The target was a bacterial polymerase nucleotidyl transferase domain-containing protein.

Target sequence: MINTEKIVIERFKTLLSERIGFHKLILFGSRARGEADPDSDLDVLVILDNQPTDSVRELISDCAWEAGFQYGIVVVPIVFSRREWEEGPERYSLLSQAVQAEGIPI

Starting minibinder sequence: QKRKYRRIKAFARSSFAKDLLKEYGDIYVFLKNGSLSPFGDLDELYEIYESEIESPDSEIYKITSDGNIIPI

The two are predicted to dock like this:
Amino acid sequence: MINTEKIVIERFKTLLSERIGFHKLILFGSRARGEADPDSDLDVLVILDNQPTDSVRELISDCAWEAGFQYGIVVVPIVFSRREWEEGPERYSLLSQAVQAEGIPI
Amino acid sequence: QKRKYRRIKAFARSSFAKDLLKEYGDIYVFLKNGSLSPFGDLDELYEIYESEIESPDSEIYKITSDGNIIPI
Repeated sequence: MINTEKIVIERFKTLLSERIGFHKLILFGSRARGEADPDSDLDVLVILDNQPTDSVRELISDCAWEAGFQYGIVVVPIVFSRREWEEGPERYSLLSQAVQAEGIPI
Repeated sequence: QKRKYRRIKAFARSSFAKDLLKEYGDIYVFLKNGSLSPFGDLDELYEIYESEIESPDSEIYKITSDGNIIPI
């Protein structure tokens, strides 16, 4: 549901902001395209100011699980540093193409 | 190591990766410093990441349409 999806997004943002600093969050994939089934993942690009450590990546995964668990929505975070995203060769990846075509800042 | 494999497994199960597999058949994922970059063409990946592939903390995985994960 659109309302439930928005609730999970706001929970994820709140949980992240309480535990880590992030630069930008971008929704992509089928939910961004408006083509999602109820079971579709909530795919979120997480851009951090600095290179994430393994512990920070685990915190983001924990936040994603907490945000979606009660609503039956799987939140899938994909994480990059700002430098990697803006200056790295992944600019040419299928992920970058999807975000450029359909990404929604959240 | 073990964490890198878990990240690749999680990505391969995602609806985004499944959509890519429908479109491209097999996909190729460059993993460096825990960051995942998917491509539909292995030659393109090598051209883009030429010097980065030599890095000891980088890995390439093939994800097949049936969900197998094959290190390259």

All structures and effects on binding described here were computed by a predictive model, not measured.

## Mutant 1: F16Y+F39L

Binder F16, in helix 2, lay against the target's hydrophobic F28, L95 and A98, while F39, in strand 2, rested on target Y92 and S93. The mutant ranked far lower than the starting design, which remained the baseline. It could not be placed reliably on the target. A hydroxyl may have been costly in the nonpolar patch, or leucine a poor substitute for the ring at 39, but the effects could not be separated.

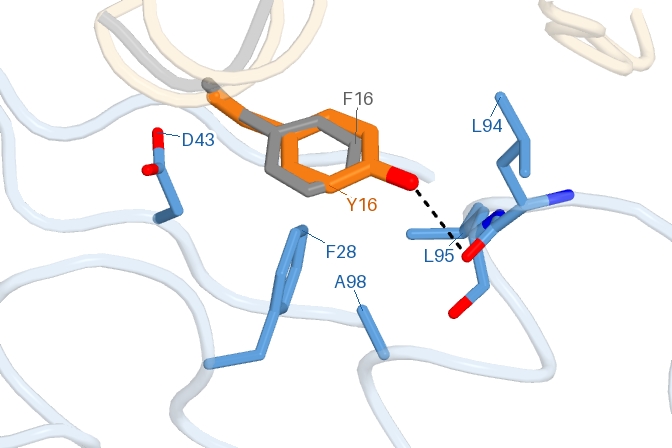
F16Y, with the old side chain in gray, the new one in orange, and target residues including F28, L95 and A98 in blue. The close-ups each come from a single predicted structure, whose polar contacts are dashed; the text counts only contacts that most of the models share.

## Mutant 2: K32R

Binder K32, in strand 1, had no consistent contact with the target. With arginine, predicted binding was stronger, and this mutant became the baseline. R32 leaned on target P89 and formed a salt bridge with E90, while binder N33 gained a backbone hydrogen bond to target Q51. Arginine's longer reach and broad charged group probably engaged a carboxylate that lysine could not hold.

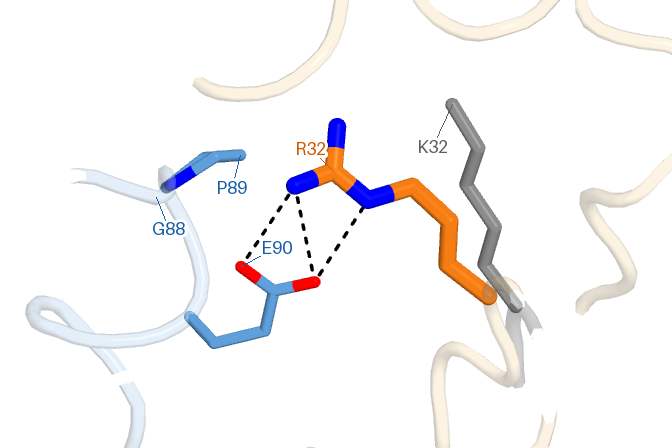
K32R beside target G88, P89 and E90.

## Mutant 3: S37T

In strand 2, binder S37 touched target E90. The predicted effect of the substitution was negative. T37 reached target F80 and S93 as well as E90, but binder S35 lost its hydrogen bond to the target's V79 backbone, and binder F39 lost contact with target Y92. The extra methyl group may have gained its contacts by displacing its neighbours.

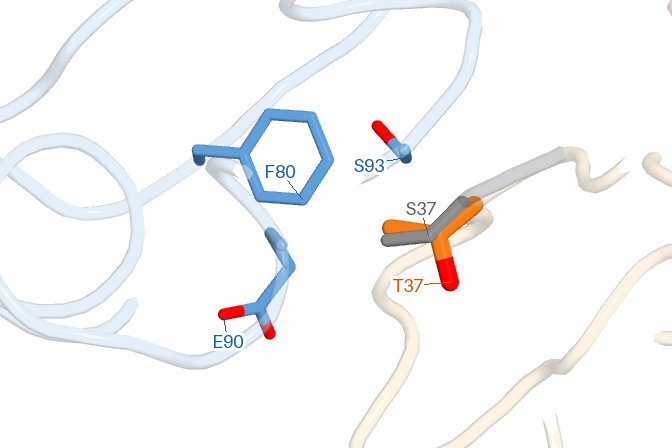
S37T with target F80, E90 and S93.

## Mutant 4: D19Y+G34L

Binder D19, in helix 2, formed a salt bridge with target R33, and the backbone of loop residue G34 hydrogen-bonded to target R57. Predicted binding was much weaker. Y19 lay against R33 without the charge pairing, while L34 kept the backbone bond and also pressed against R57. Binder R32 lost its salt bridge to target E90, and binder N33 its bond to target Q51. The added bulk apparently did not repay these polar losses.

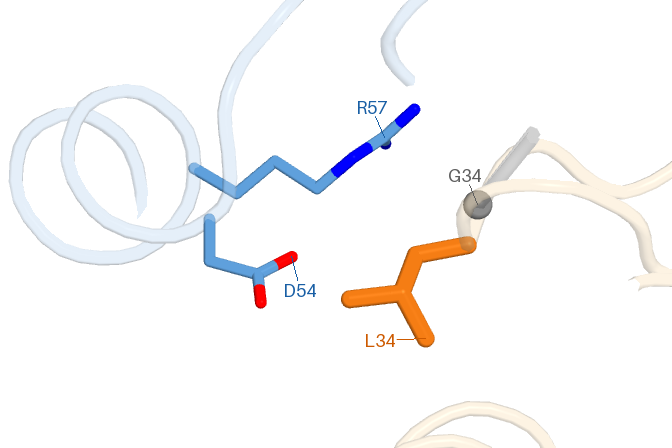
G34L near target D54 and R57.

## Mutant 5: R7L+S35I

Binder R7, in helix 1, made a salt bridge with target D54 and lay against the like-charged R57. Binder S35, in strand 2, touched target F80 and hydrogen-bonded to R57, E84 and the V79 backbone. This pair ranked lower than the baseline. L7 only grazed R57, and I35 contacted target F80, E84 and E90 without hydrogen bonds. Any relief of charge repulsion was probably outweighed by the lost polar interactions.

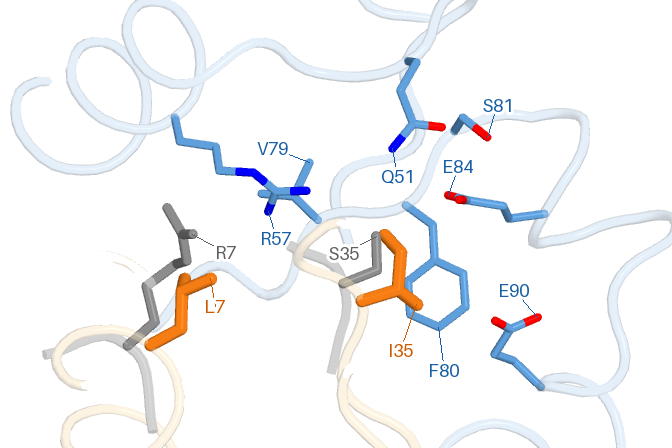
S35I and R7L, with target residues including R57, F80, E84 and E90.

## Mutant 6: G34A

The binder's G34 met target R57 through a backbone hydrogen bond. Adding a methyl group had a negative predicted effect. A34 kept that bond and touched target P52, and binder S35 gained a hydrogen bond to target E90. However, S35 lost its bonds to target R57 and V79, and binder N33 its bond to target Q51. Glycine allows backbone shapes that strain other residues, and this loop may have depended on one.

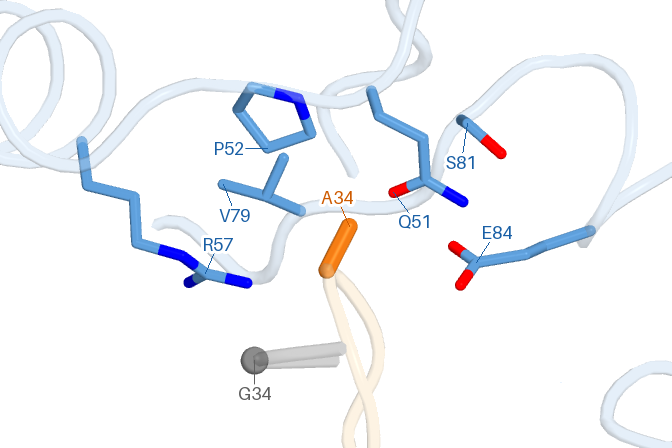
G34A among target residues including Q51, P52, R57 and V79.

## Mutant 7: S14N

Binder S14, in a loop, rested against target V76. Predicted binding was essentially unchanged, and the substitution was not kept. N14 touched the same valine, so its amide apparently found nothing useful to add.

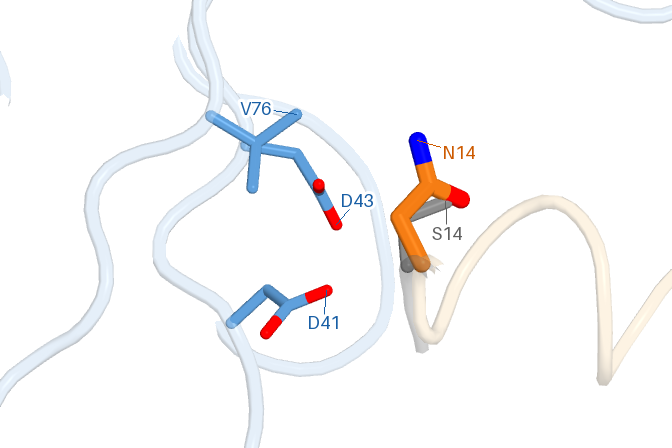
S14N with target D41, D43 and V76.

## Mutant 8: S35I

Binder S35, which touched target F80 and hydrogen-bonded to R57, E84 and V79, was now replaced alone. The mutant ranked lower. I35 contacted target P52, F80 and E90 but made none of those bonds, and binder S14 lost contact with target V76. Isoleucine was therefore unfavorable even without R7L, probably because it left the surrounding polar groups without a partner.

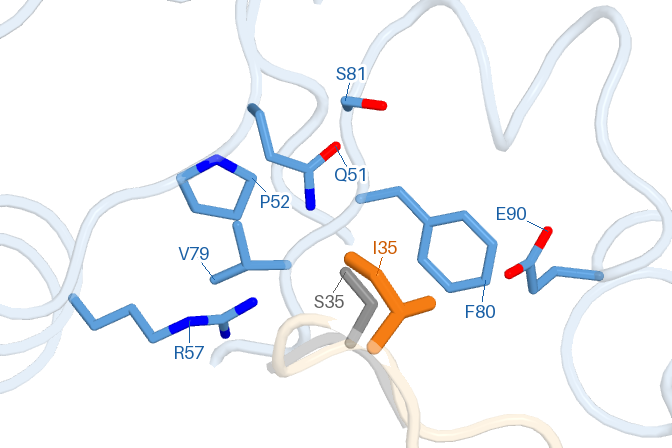
S35I, with target residues including P52, R57, F80 and E90.

## Mutant 9: F11Y

In helix 1, binder F11 lay against target I78. Tyrosine made predicted binding weaker. Y11 still touched I78, so the contacts did not explain the result, although a hydroxyl near a nonpolar surface can carry a desolvation cost.

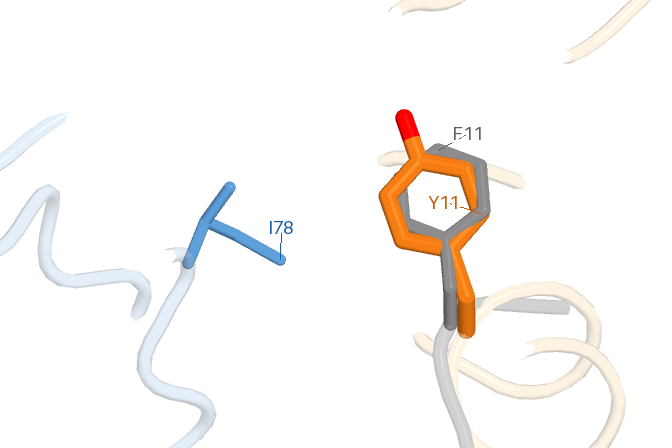
F11Y beside target I78.

## Mutant 10: P38Y+Y49V

Binder P38, in strand 2, shared a backbone-to-backbone hydrogen bond with target L94 and touched L95. Binder Y49, in helix 3, rested on target P89 and hydrogen-bonded to the E90 backbone. The predicted effect was strongly negative, and no dependable binding arrangement emerged. Tyrosine may have been too bulky at 38, or valine too short at 49, but neither was tested alone.

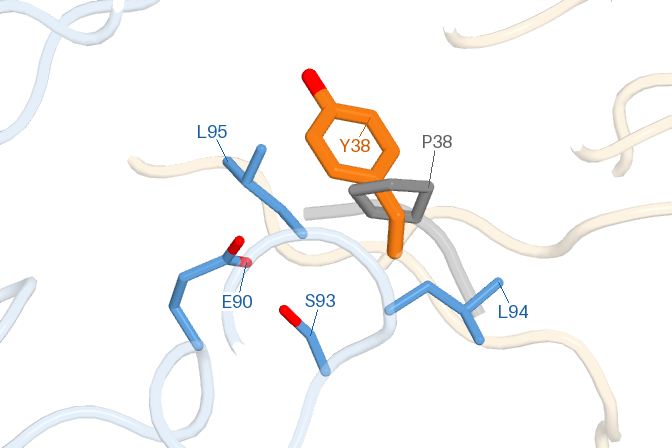
P38Y with target E90, S93, L94 and L95.

## Mutant 11: G34I

A branched side chain was placed at binder G34, whose backbone bonded to target R57. The design ranked below the baseline. I34 touched target P52 but lost the R57 bond. As with alanine, binder N33 let go of target Q51, and binder S35 traded its bonds to target R57 and V79 for contact with E90. This again suggested that a side chain here disturbed the loop.

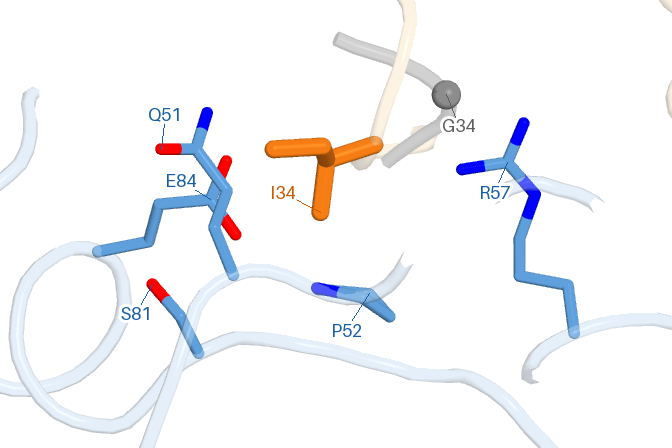
G34I near target Q51, P52, R57, S81 and E84.

## Mutant 12: G34P+P38D

Binder G34 and P38 made backbone hydrogen bonds to target R57 and L94, respectively, and P38 also touched target L95. Predicted binding was far weaker, with the binder's placement left uncertain. Proline may have forced an unsuitable loop shape, and aspartate would have brought a charge close to the target's leucines. Either or both could have been responsible.

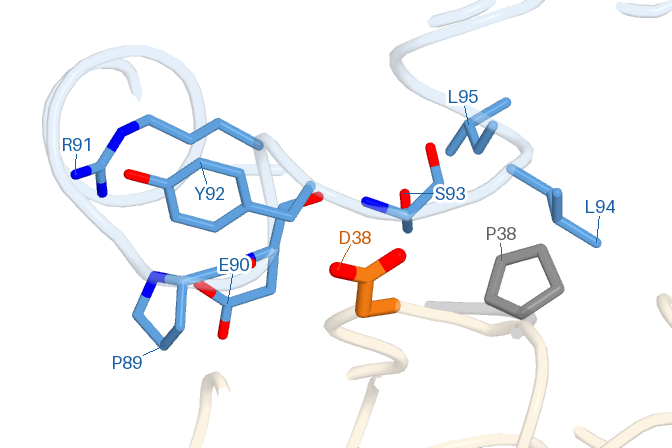
P38D, with the mutant laid onto the earlier design's pose, alongside target P89 through L95.

## Mutant 13: R13K

Binder R13, in helix 1, only brushed target D41. The predicted effect was neutral, and the baseline kept its arginine. K13 made the same marginal contact. Unlike at position 32, the choice between these two positive residues seemed unimportant, probably because neither engaged the target closely.

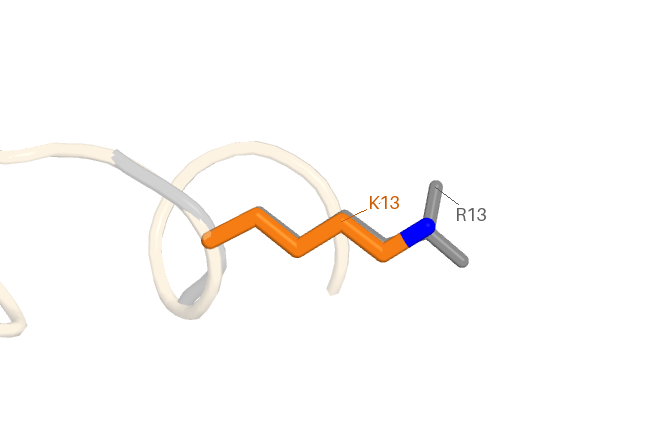
R13K, with no target residue near enough to be drawn.

## Mutant 14: R13Y+F16L

Binder R13 lay at the fringe of target D41, whereas binder F16 sat against target F28, L95 and A98. The mutant ranked much lower and gave no trustworthy model of the complex. A smaller side chain may have underfilled the hydrophobic patch. Still, tolerance of lysine at 13 did not establish tolerance of tyrosine, so F16L could not take sole blame.

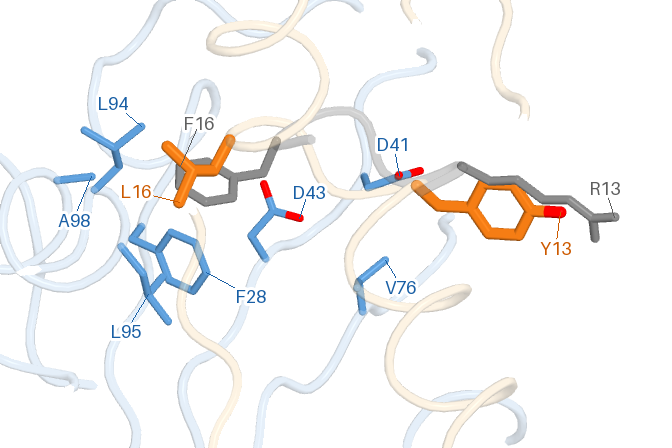
F16L and R13Y, with target residues including F28, D41, L95 and A98.

## Mutant 15: S15N+F39M

Binder S15, in helix 2, lay against target D41 and made backbone-mediated hydrogen bonds with it, while binder F39 touched target Y92 and S93. Together the substitutions had a large negative predicted effect. N15 preserved the D41 contacts, but M39 retained only S93. Binder S37 also lost contact with target E90, and binder N33 and Y49 lost their bonds to target Q51 and E90, respectively. Removing the ring may have loosened this region, though S15N could also have contributed.

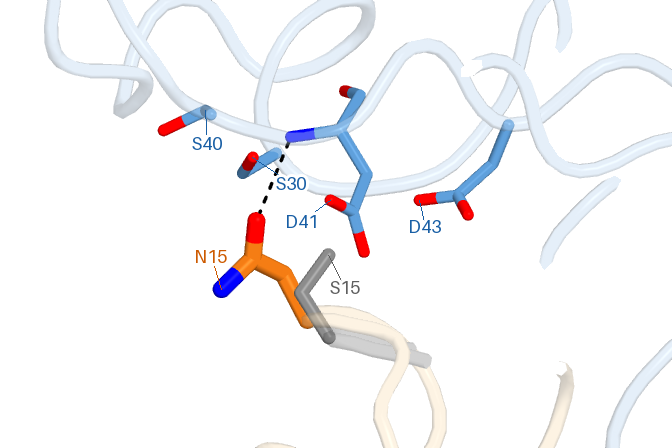
S15N with target S30, S40, D41 and D43.

## Mutant 16: S35K+F39W

Binder S35 bonded to target R57, E84 and V79 beside F80, and binder F39 leaned on target Y92 and S93. Enlarging both left predicted binding much weaker. The modelled complex was too uncertain for its contacts to be read. Lysine may have been repelled by R57, and tryptophan may have exceeded the available space.

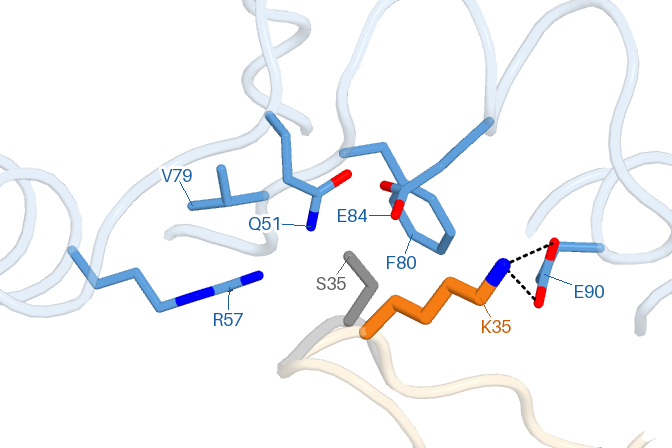
S35K among target residues including R57, V79, F80 and E84.

## Mutant 17: S14H+N33D

In the binder's loops, S14 touched target V76, and the N33 backbone hydrogen-bonded to target Q51 and R57. This combination ranked far below the baseline. H14 still touched V76, but D33 kept only the R57 bond. Binder F11 lost contact with target I78, and binder S15 lost part of its hold on target D41. Histidine may have shifted its neighbours, while aspartate may have been unwelcome near target E84.

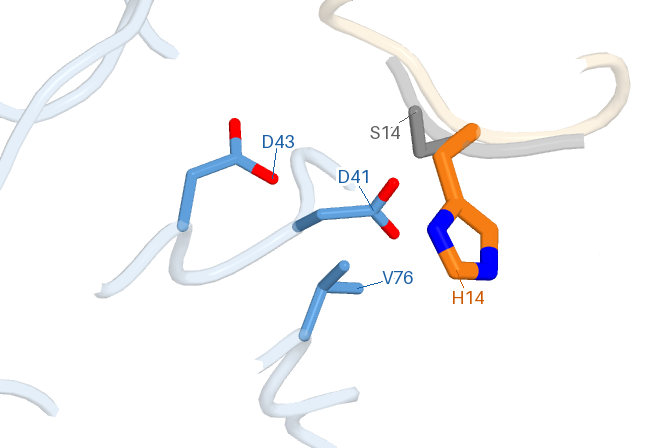
S14H beside target D41, D43 and V76.

## Mutant 18: S35N+Y49F

Binder S35 touched target F80 and hydrogen-bonded to R57, E84 and the V79 backbone. Binder Y49 rested on target P89 and bonded to the E90 backbone. The predicted effect was positive, and both substitutions entered the baseline. N35 kept the R57 and E84 bonds and the F80 contact, while F49 lay against P89 and E90. The bonds to the V79 and E90 backbones were gone, so neither appeared essential. The amide may have suited the polar site better, or phenylalanine may have fitted more snugly, but the credit could not be divided.

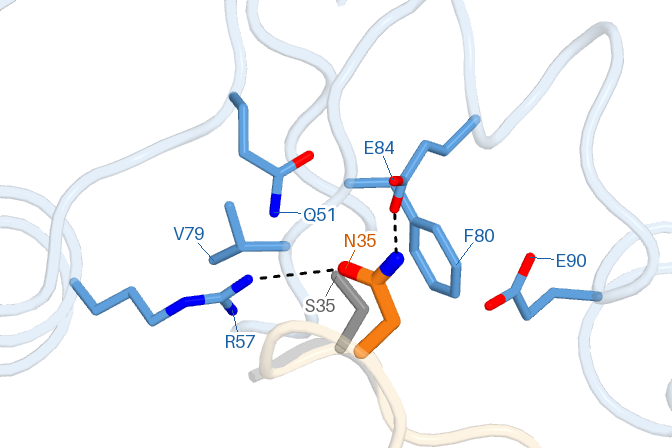
S35N, with target residues including R57, V79, F80 and E84.

## The final design and its lessons

The best design carried K32R+S35N+Y49F. It ranked far higher than the start, and its interface was predicted with confidence.

Final sequence: QKRKYRRIKAFARSSFAKDLLKEYGDIYVFLRNGNLSPFGDLDELYEIFESEIESPDSEIYKITSDGNIIPI

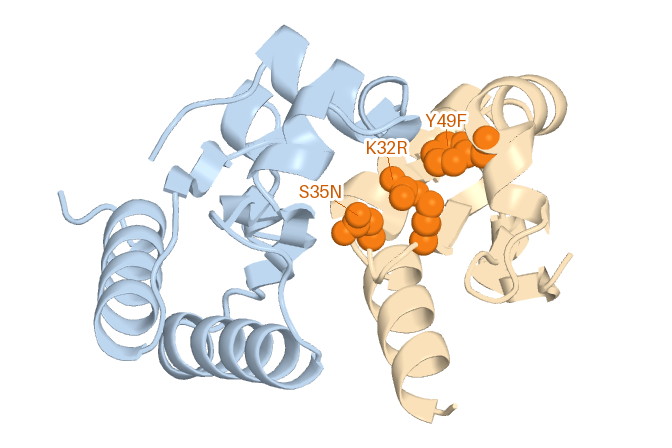
The whole final complex, with the target in pale blue, the binder in pale orange and the side chains of K32R, S35N and Y49F as orange spheres.

The predictions favored closely fitted nonpolar side chains on the target's hydrophobic surfaces. Binder F16 covered target F28, L95 and A98, binder F11 met target I78, and binder P38 and F39 lay along target Y92 to L95. Binder L20 and Y24 on target L94, and binder I48 and F49 around target P89, completed this packing. Every mutant that altered 11, 16, 38 or 39 ranked lower, although only F11Y was tested alone.

Around those surfaces, the predictions favored matched polar partners: arginine at 32 for target E90, and a small neutral hydrogen-bonding residue, asparagine or serine, at 35 for target R57 and E84. The final design also retained salt bridges from binder D19 to target R33 and from binder R3 to target D54. Glycine was preferred at 34 and serine at 37, while 13 and 14 accepted conservative substitutions without benefit.

The predictions argued against adding a side chain at 34, a hydrophobic residue at 35, a branch at 37 or a hydroxyl at 11. They favored new contacts that left the neighbouring interactions largely intact.